User: An exposed tryptophan sits among phenylalanines on the strands of my target, a cold-shock protein from Chloroflexota. How does a 93-residue minibinder meet that surface?

Target: MSEKETGTVKWFNAAKGFGFISREEGEDVFVHYSAITADGFRSLEEGQRVKFNIEETPKGLQAADVEIVGGGSGSETSGPTSFW

Starting binder: PEELLKKYGLDVKKIESLIEEAAREIRDVRKNNPPPEGAVIEIMSGFANDLRRIIMKAAGGKDDAATTKAEREVINAAMDELMERAEELEAAQ

Backbone model:
């Protein structure tokens, strides 16, 4: 249980803080911004490569400990326009 | 939201039922002190996955750019409705 899975951000709504990650195998997995392990602004962009753990919950699968491993230069933003 | 669901050929009543069900779950979880950690996020996850599966079925199993656009538009709009409905249920108590 030591290695994270790699996937690609399918879409992510930065204003609302959630989206989906495409897996190499299996169904797309839900990601909430609170699962992102980054200092500062926690956000993702479509097409970013990410590493993450799959957390199985009674409601289904969700991503945990998400970190950006490629395409991650999008940390600069115009600022949040809404908050969840 | 109703027009958006009709645009993509989705069952409006089924999705409205899913919104109501999830909203009641959020209301119930938030009555706990302390609420279970991450419980609202888990409800959001299950709800979003249910919608993703409904959209994929309507797309004939095609996971292409058009399907992704539908997912983005529908799930984001439905999530807004879900949170508004949950707040309404909480205020009614």
């Amino acid at each position: 249980m030591s290695e994270k899975e790699t996937g690609t951000v399918k879409w992510f709504n930065a204003a609302k803080g959630f989206g989906f990650i495409s897996r190499e195998e299996g169904e797309d997995v839900f990601v909430h911004y609170s699962a992102i392990t980054a200092d500062g602004f926690r956000s993702l962009e479509e097409g970013q490569r990410v590493k993450f753990n799959i957390e199985e919950t009674p409601k289904g699968l969700q991503a945990a400990d998400v970190e950006i491993v490629g395409g991650g230069s999008g940390s600069e933003t115009s600022g949040p326009t809404s908050f969840w | 939201p109703e027009e958006l669901l009709k645009k993509y050929g989705l069952d409006v009543k089924k999705i409205e039922s899913l919104i109501e069900e999830a909203a009641r779950e959020i209301r119930d979880v938030r009555k706990n002190n302390p609420p279970p950690e991450g419980a609202v996020i888990e409800i959001m996850s299950g709800f979003a996955n249910d919608l993703r599966r409904i959209i994929m079925k309507a797309a004939g199993g095609k996971d292409d750019a058009a399907t992704t656009k539908a997912e983005r538009e529908v799930i984001n709009a439905a999530m807004d409705e879900l949170m508004e409905r949950a707040e309404e249920l909480e205020a009614a108590q």

Expert: The binder's third helix lies across target Phe20, Phe30 and His32, while its fourth covers Trp11 and Phe18, with salt bridges around the edges. All structures and changes in binding here are computational predictions, unconfirmed by measurement.

User: What happens if binder Arg72 goes to Ala?

Expert: The variant ranks level with the starting design, which remains the current lead. Alanine still touches target Trp11, and the lost salt bridge to target Glu46 seems dispensable.

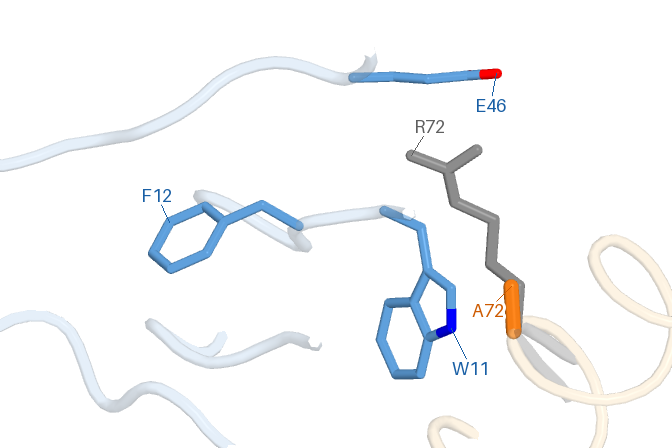
Arg72 to Ala near target Trp11 and Glu46, with the old side chain gray, the new one orange and target residues blue. Throughout, dashed lines are the polar contacts of just the one model drawn; the text goes by what most predictions agree on, which may be fewer bonds.

User: And Glu42 to Asn, Asn49 to Arg and Ile75 to Ser together?

Expert: That variant ranks lower. Asn42 adds a hydrogen bond to target Gln62, and Arg49 leaves target Phe20 for the Lys59 backbone. Ser75 puts a polar group against target Trp11 and Phe18, a plausible cost, though no substitution is isolated.

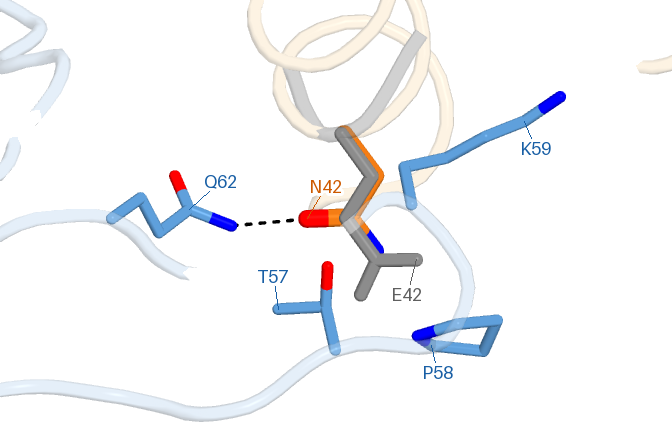
Glu42 to Asn beside target Thr57, Lys59 and Gln62.

User: What about Ile41 to Asn, Met44 to Phe and Gly46 to Glu?

Expert: They underperform in silico. Asn41 gains a hydrogen bond to target His32, but Phe44 only grazes target Phe30, where methionine rested. Glu46 forms a salt bridge with target Lys59, which loses contact with binder Glu42. The new polar pairings may not repay the lost packing.

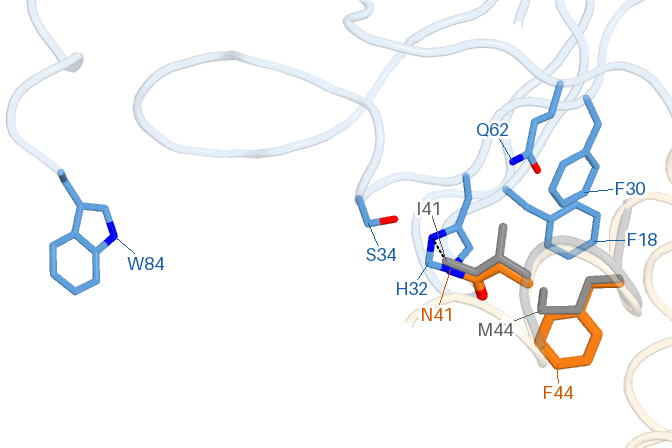
Ile41 to Asn and Met44 to Phe near target Phe30 and His32.

User: How does Thr68 to Met fare?

Expert: It ranks about the same. Methionine keeps threonine's contact with target Lys10 and also reaches Trp11, with no evident benefit.

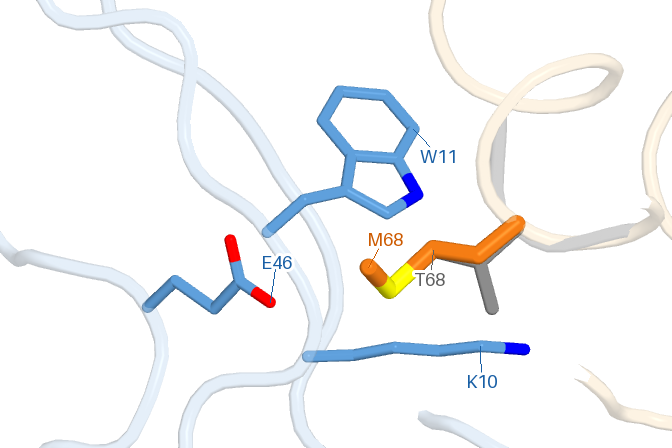
Thr68 to Met beside target Lys10 and Trp11.

User: Suppose we combine Ile41 to Leu, Glu42 to Asn and Asn76 to Phe.

Expert: The result is expected to be a weaker binder. Leu41 adds target Phe30, and Asn42 trades target Thr57 and Lys59 for Gln62. Phe76 spreads over target Trp11, Lys16 and Phe18 but cannot hydrogen-bond to Asn13. Binder Met44 also leaves Phe30, and Ser45 loses its hydrogen bond to the target's Leu61 backbone, suggesting that the third helix sits less well.

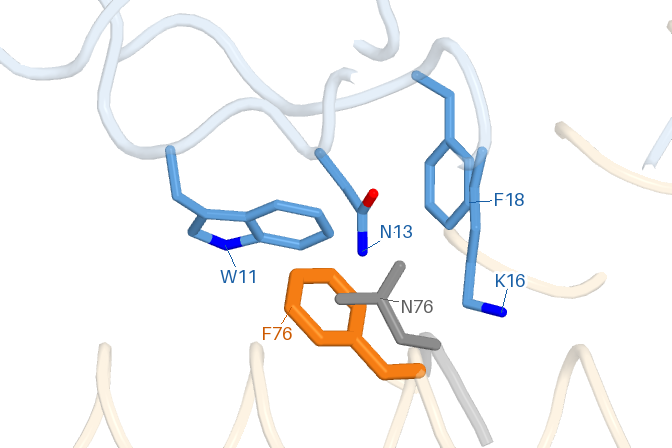
Asn76 to Phe among target Trp11, Asn13, Lys16 and Phe18.

User: And Ile41 to Arg, Glu42 to Lys and Arg72 to Leu?

Expert: This set scores below the current lead. Arg41 hydrogen-bonds to target Ser34, and Leu72 stays on target Trp11. Lys42 leaves target Thr57 and Lys59, perhaps through charge repulsion, and Lys59 switches its salt bridge from binder Glu25 to Asp50.

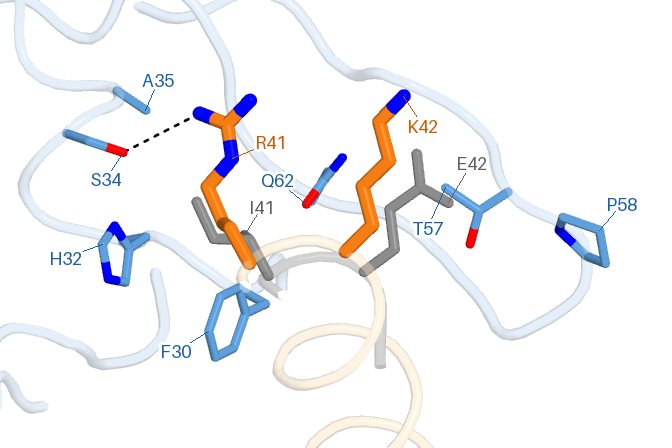
Ile41 to Arg and Glu42 to Lys near target His32, Ser34 and Thr57.

User: What does Ile75 to Lys do alone?

Expert: It ranks far lower, and the binder can no longer be placed reliably. Isoleucine rests against target Trp11 and Phe18, so lysine would probably bury a charge on a hydrophobic patch.

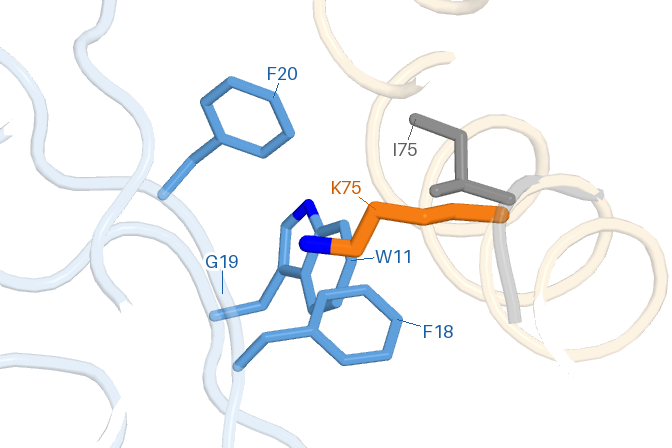
Ile75 to Lys, overlaid on the earlier pose, near target Trp11 and Phe18.

User: How about Arg52 to Gln, Glu71 to Gln and Met83 to Asp?

Expert: The ranking holds about steady. Salt bridges to target Glu27 and Lys10 give way to hydrogen bonds, from Gln52 to target Asp28 and from Gln71 to Lys10. Asp83 adds a salt bridge to target Lys16. These exchanges may roughly cancel.

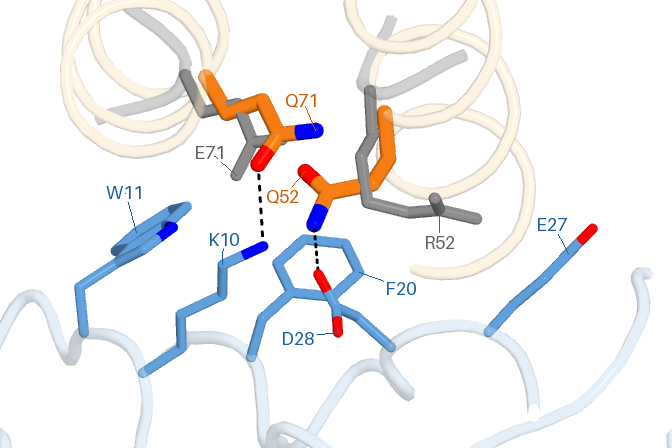
Arg52 to Gln and Glu71 to Gln near target Lys10, Glu27 and Asp28.

User: What comes of Ala48 to Leu?

Expert: It underperforms in silico. Alanine nestles against target Phe20 and Phe30, whereas leucine touches Phe18 and Phe30. Binder Met44, Ser45 and Asn49 all lose contacts, suggesting that the extra bulk props the helix away.

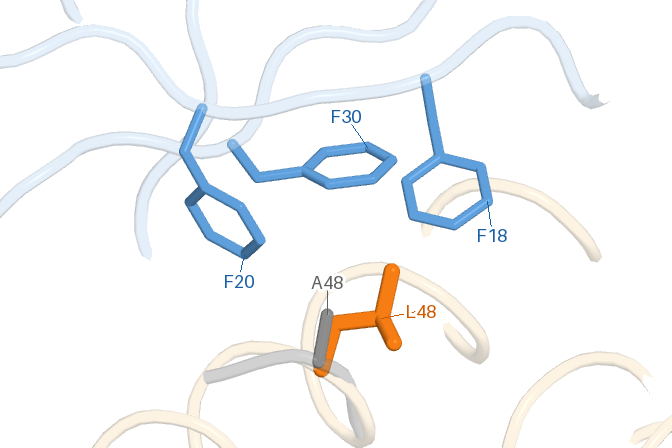
Ala48 to Leu facing target Phe18, Phe20 and Phe30.

User: And Asn49 to Val?

Expert: It scores on a par with the current lead. Valine touches target Phe20 as asparagine does. Binder Arg52 gains a salt bridge to target Asp28 but nears the positive Lys10, possibly offsetting it.

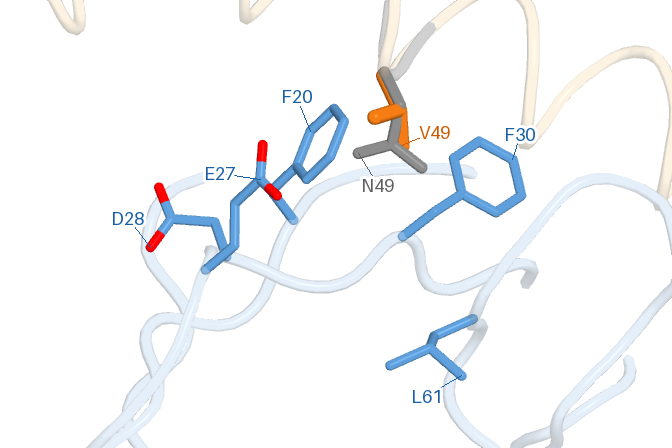
Asn49 to Val near target Phe20 and Asp28.

User: What about Arg52 to Gly, Asp63 to Asn and Ile75 to Val?

Expert: Together they rank about even, so the starting design still leads. Gly52 gives up arginine's contacts, Asn63 replaces a salt bridge to target Lys10 with hydrogen bonds to Lys10 and Asp28, and Val75 keeps target Trp11 but not Phe18. Arg52 appears replaceable, at least in this company.

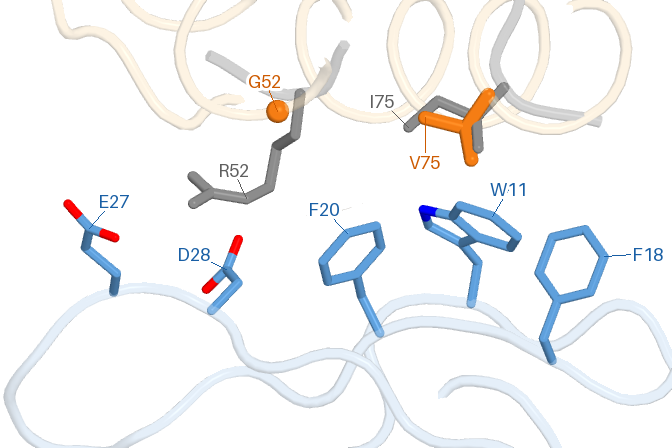
Ile75 to Val and Arg52 to Gly near target Trp11, Phe18 and Phe20.

User: And Lys57 to Arg, Glu71 to Ile and Ile75 to Val?

Expert: This variant outperforms the starting design in silico and becomes the current lead, carrying all three substitutions forward. Binder position 57 has no lasting target contact either way, and Val75 touches both target Trp11 and Phe18. Ile71 brushes Trp11, giving up glutamate's salt bridge to target Lys10 but also its proximity to the negative Asp28. Less charge beside the aromatic patch may help, though the credit cannot be divided.

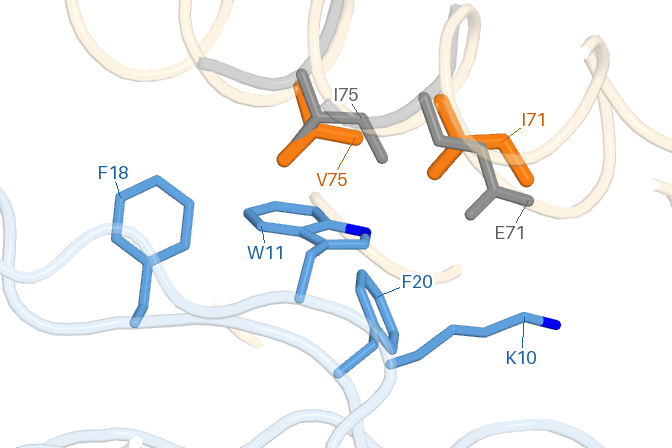
Ile75 to Val and Glu71 to Ile near target Lys10, Trp11 and Phe18.

User: From there, what about Ile41 to Arg, Thr68 to Gln and Val75 to Tyr?

Expert: The variant scores far below the current lead, with no dependable binding geometry. The original side chains touch target His32, Lys10, and the Trp11 and Phe18 pair, respectively. Tyrosine may be too large for its slot, but the other substitutions could contribute.

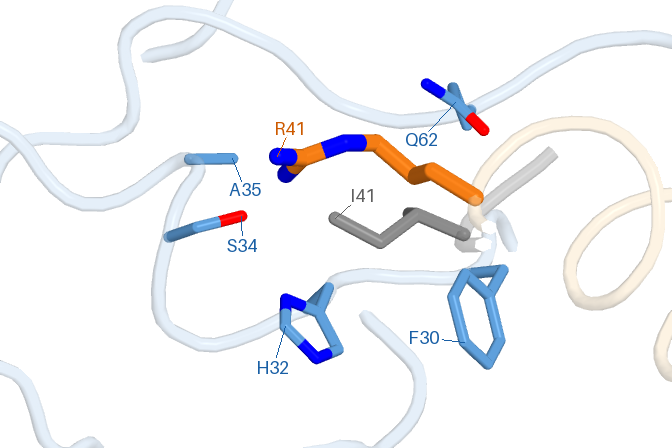
Ile41 to Arg, overlaid on the earlier pose, near target His32 and Ser34.

User: How does Asn49 to Thr compare?

Expert: It is expected to be a stronger binder and becomes the current lead. Asparagine here only skims target Phe20, Asp28 and Leu61, and threonine only skims Phe20 and Phe30. Binder Ser45 gains contact with target Gln62, and Arg52 a salt bridge to Asp28. Valine brings that bridge too without ranking higher, albeit in the starting design, so the contacts only partly explain the gain.

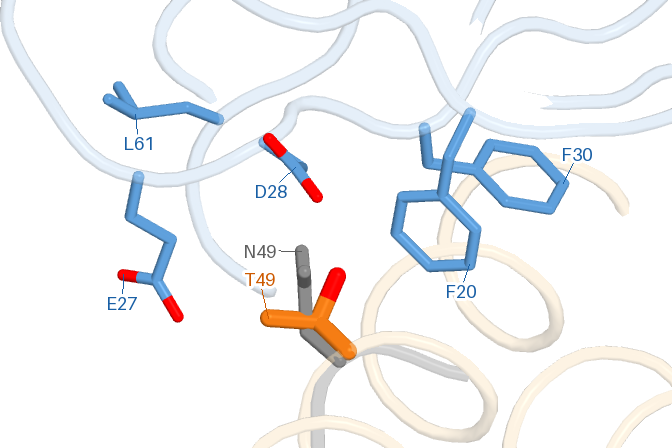
Asn49 to Thr near target Phe20, Asp28 and Phe30.

User: And binder Gly46 to Trp?

Expert: It ranks lower. Tryptophan leans on target Lys59, which glycine hardly reaches, while binder Ser45 loses target Gln62. A side chain here may crowd the loop, which would also fit the glutamate variant.

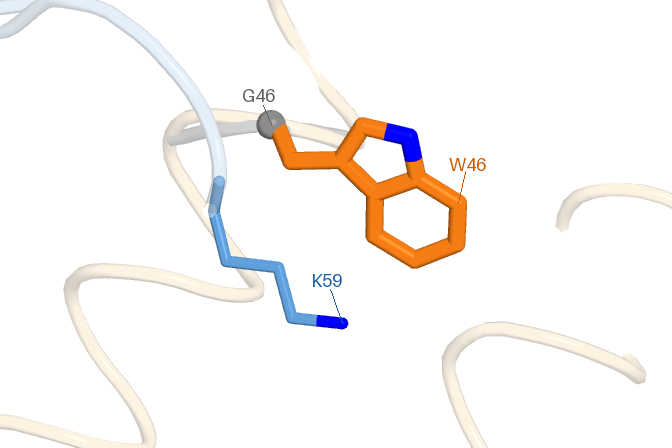
Gly46 to Trp beside target Lys59.

User: What about Pro1 to Met, Glu42 to Asn and Asn76 to Phe?

Expert: That combination is expected to be a much weaker binder. Position 1 has no stable target contact, and Asn42 exchanges target Lys59 for a hydrogen bond to Gln62. Phe76 touches the same target residues as asparagine does in the current lead, but loses the Asn13 hydrogen bond. Either loss could matter.

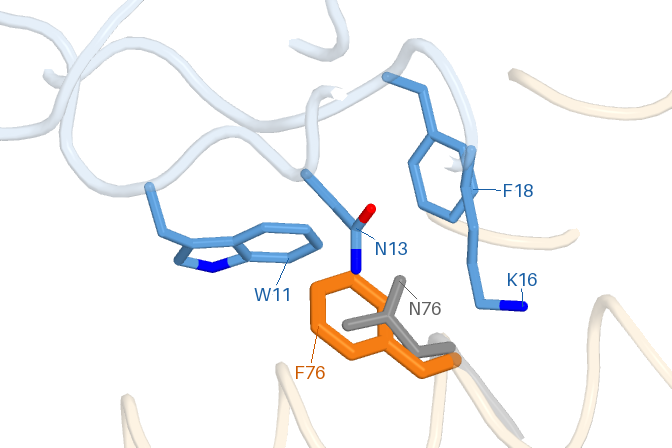
Asn76 to Phe against target Trp11, Asn13, Lys16 and Phe18.

User: Which design comes out best, and what does this target want?

Expert: The best carries Asn49 to Thr, Lys57 to Arg, Glu71 to Ile and Ile75 to Val. It ranks far higher than the start, with a confidently predicted interface.

Final binder: PEELLKKYGLDVKKIESLIEEAAREIRDVRKNNPPPEGAVIEIMSGFATDLRRIIMRAAGGKDDAATTKAIREVVNAAMDELMERAEELEAAQ

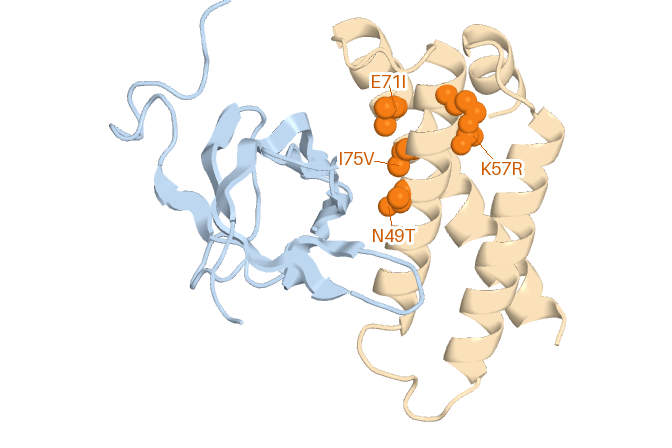
The final complex, with the target pale blue, the binder pale orange and side chains that differ from the start as orange spheres.

The predictions favor compact side chains over the target's aromatic face: valine or isoleucine at binder position 75 against Trp11, alanine at 48 against Phe20 and Phe30, and threonine at 49. Binder Met79 covers target Phe18, and Ser45 hydrogen-bonds to the target's Leu61 backbone.

They also favor keeping binder Ile41 on target His32, Glu42 by target Thr57 and Lys59, and Asn76 bonded to target Asn13, although these are only ever changed in combinations. Charged positions such as binder 52, 71 and 72 look more forgiving. The things to avoid are a charge at 75, probably a large ring there too, and added bulk at 46 or 48.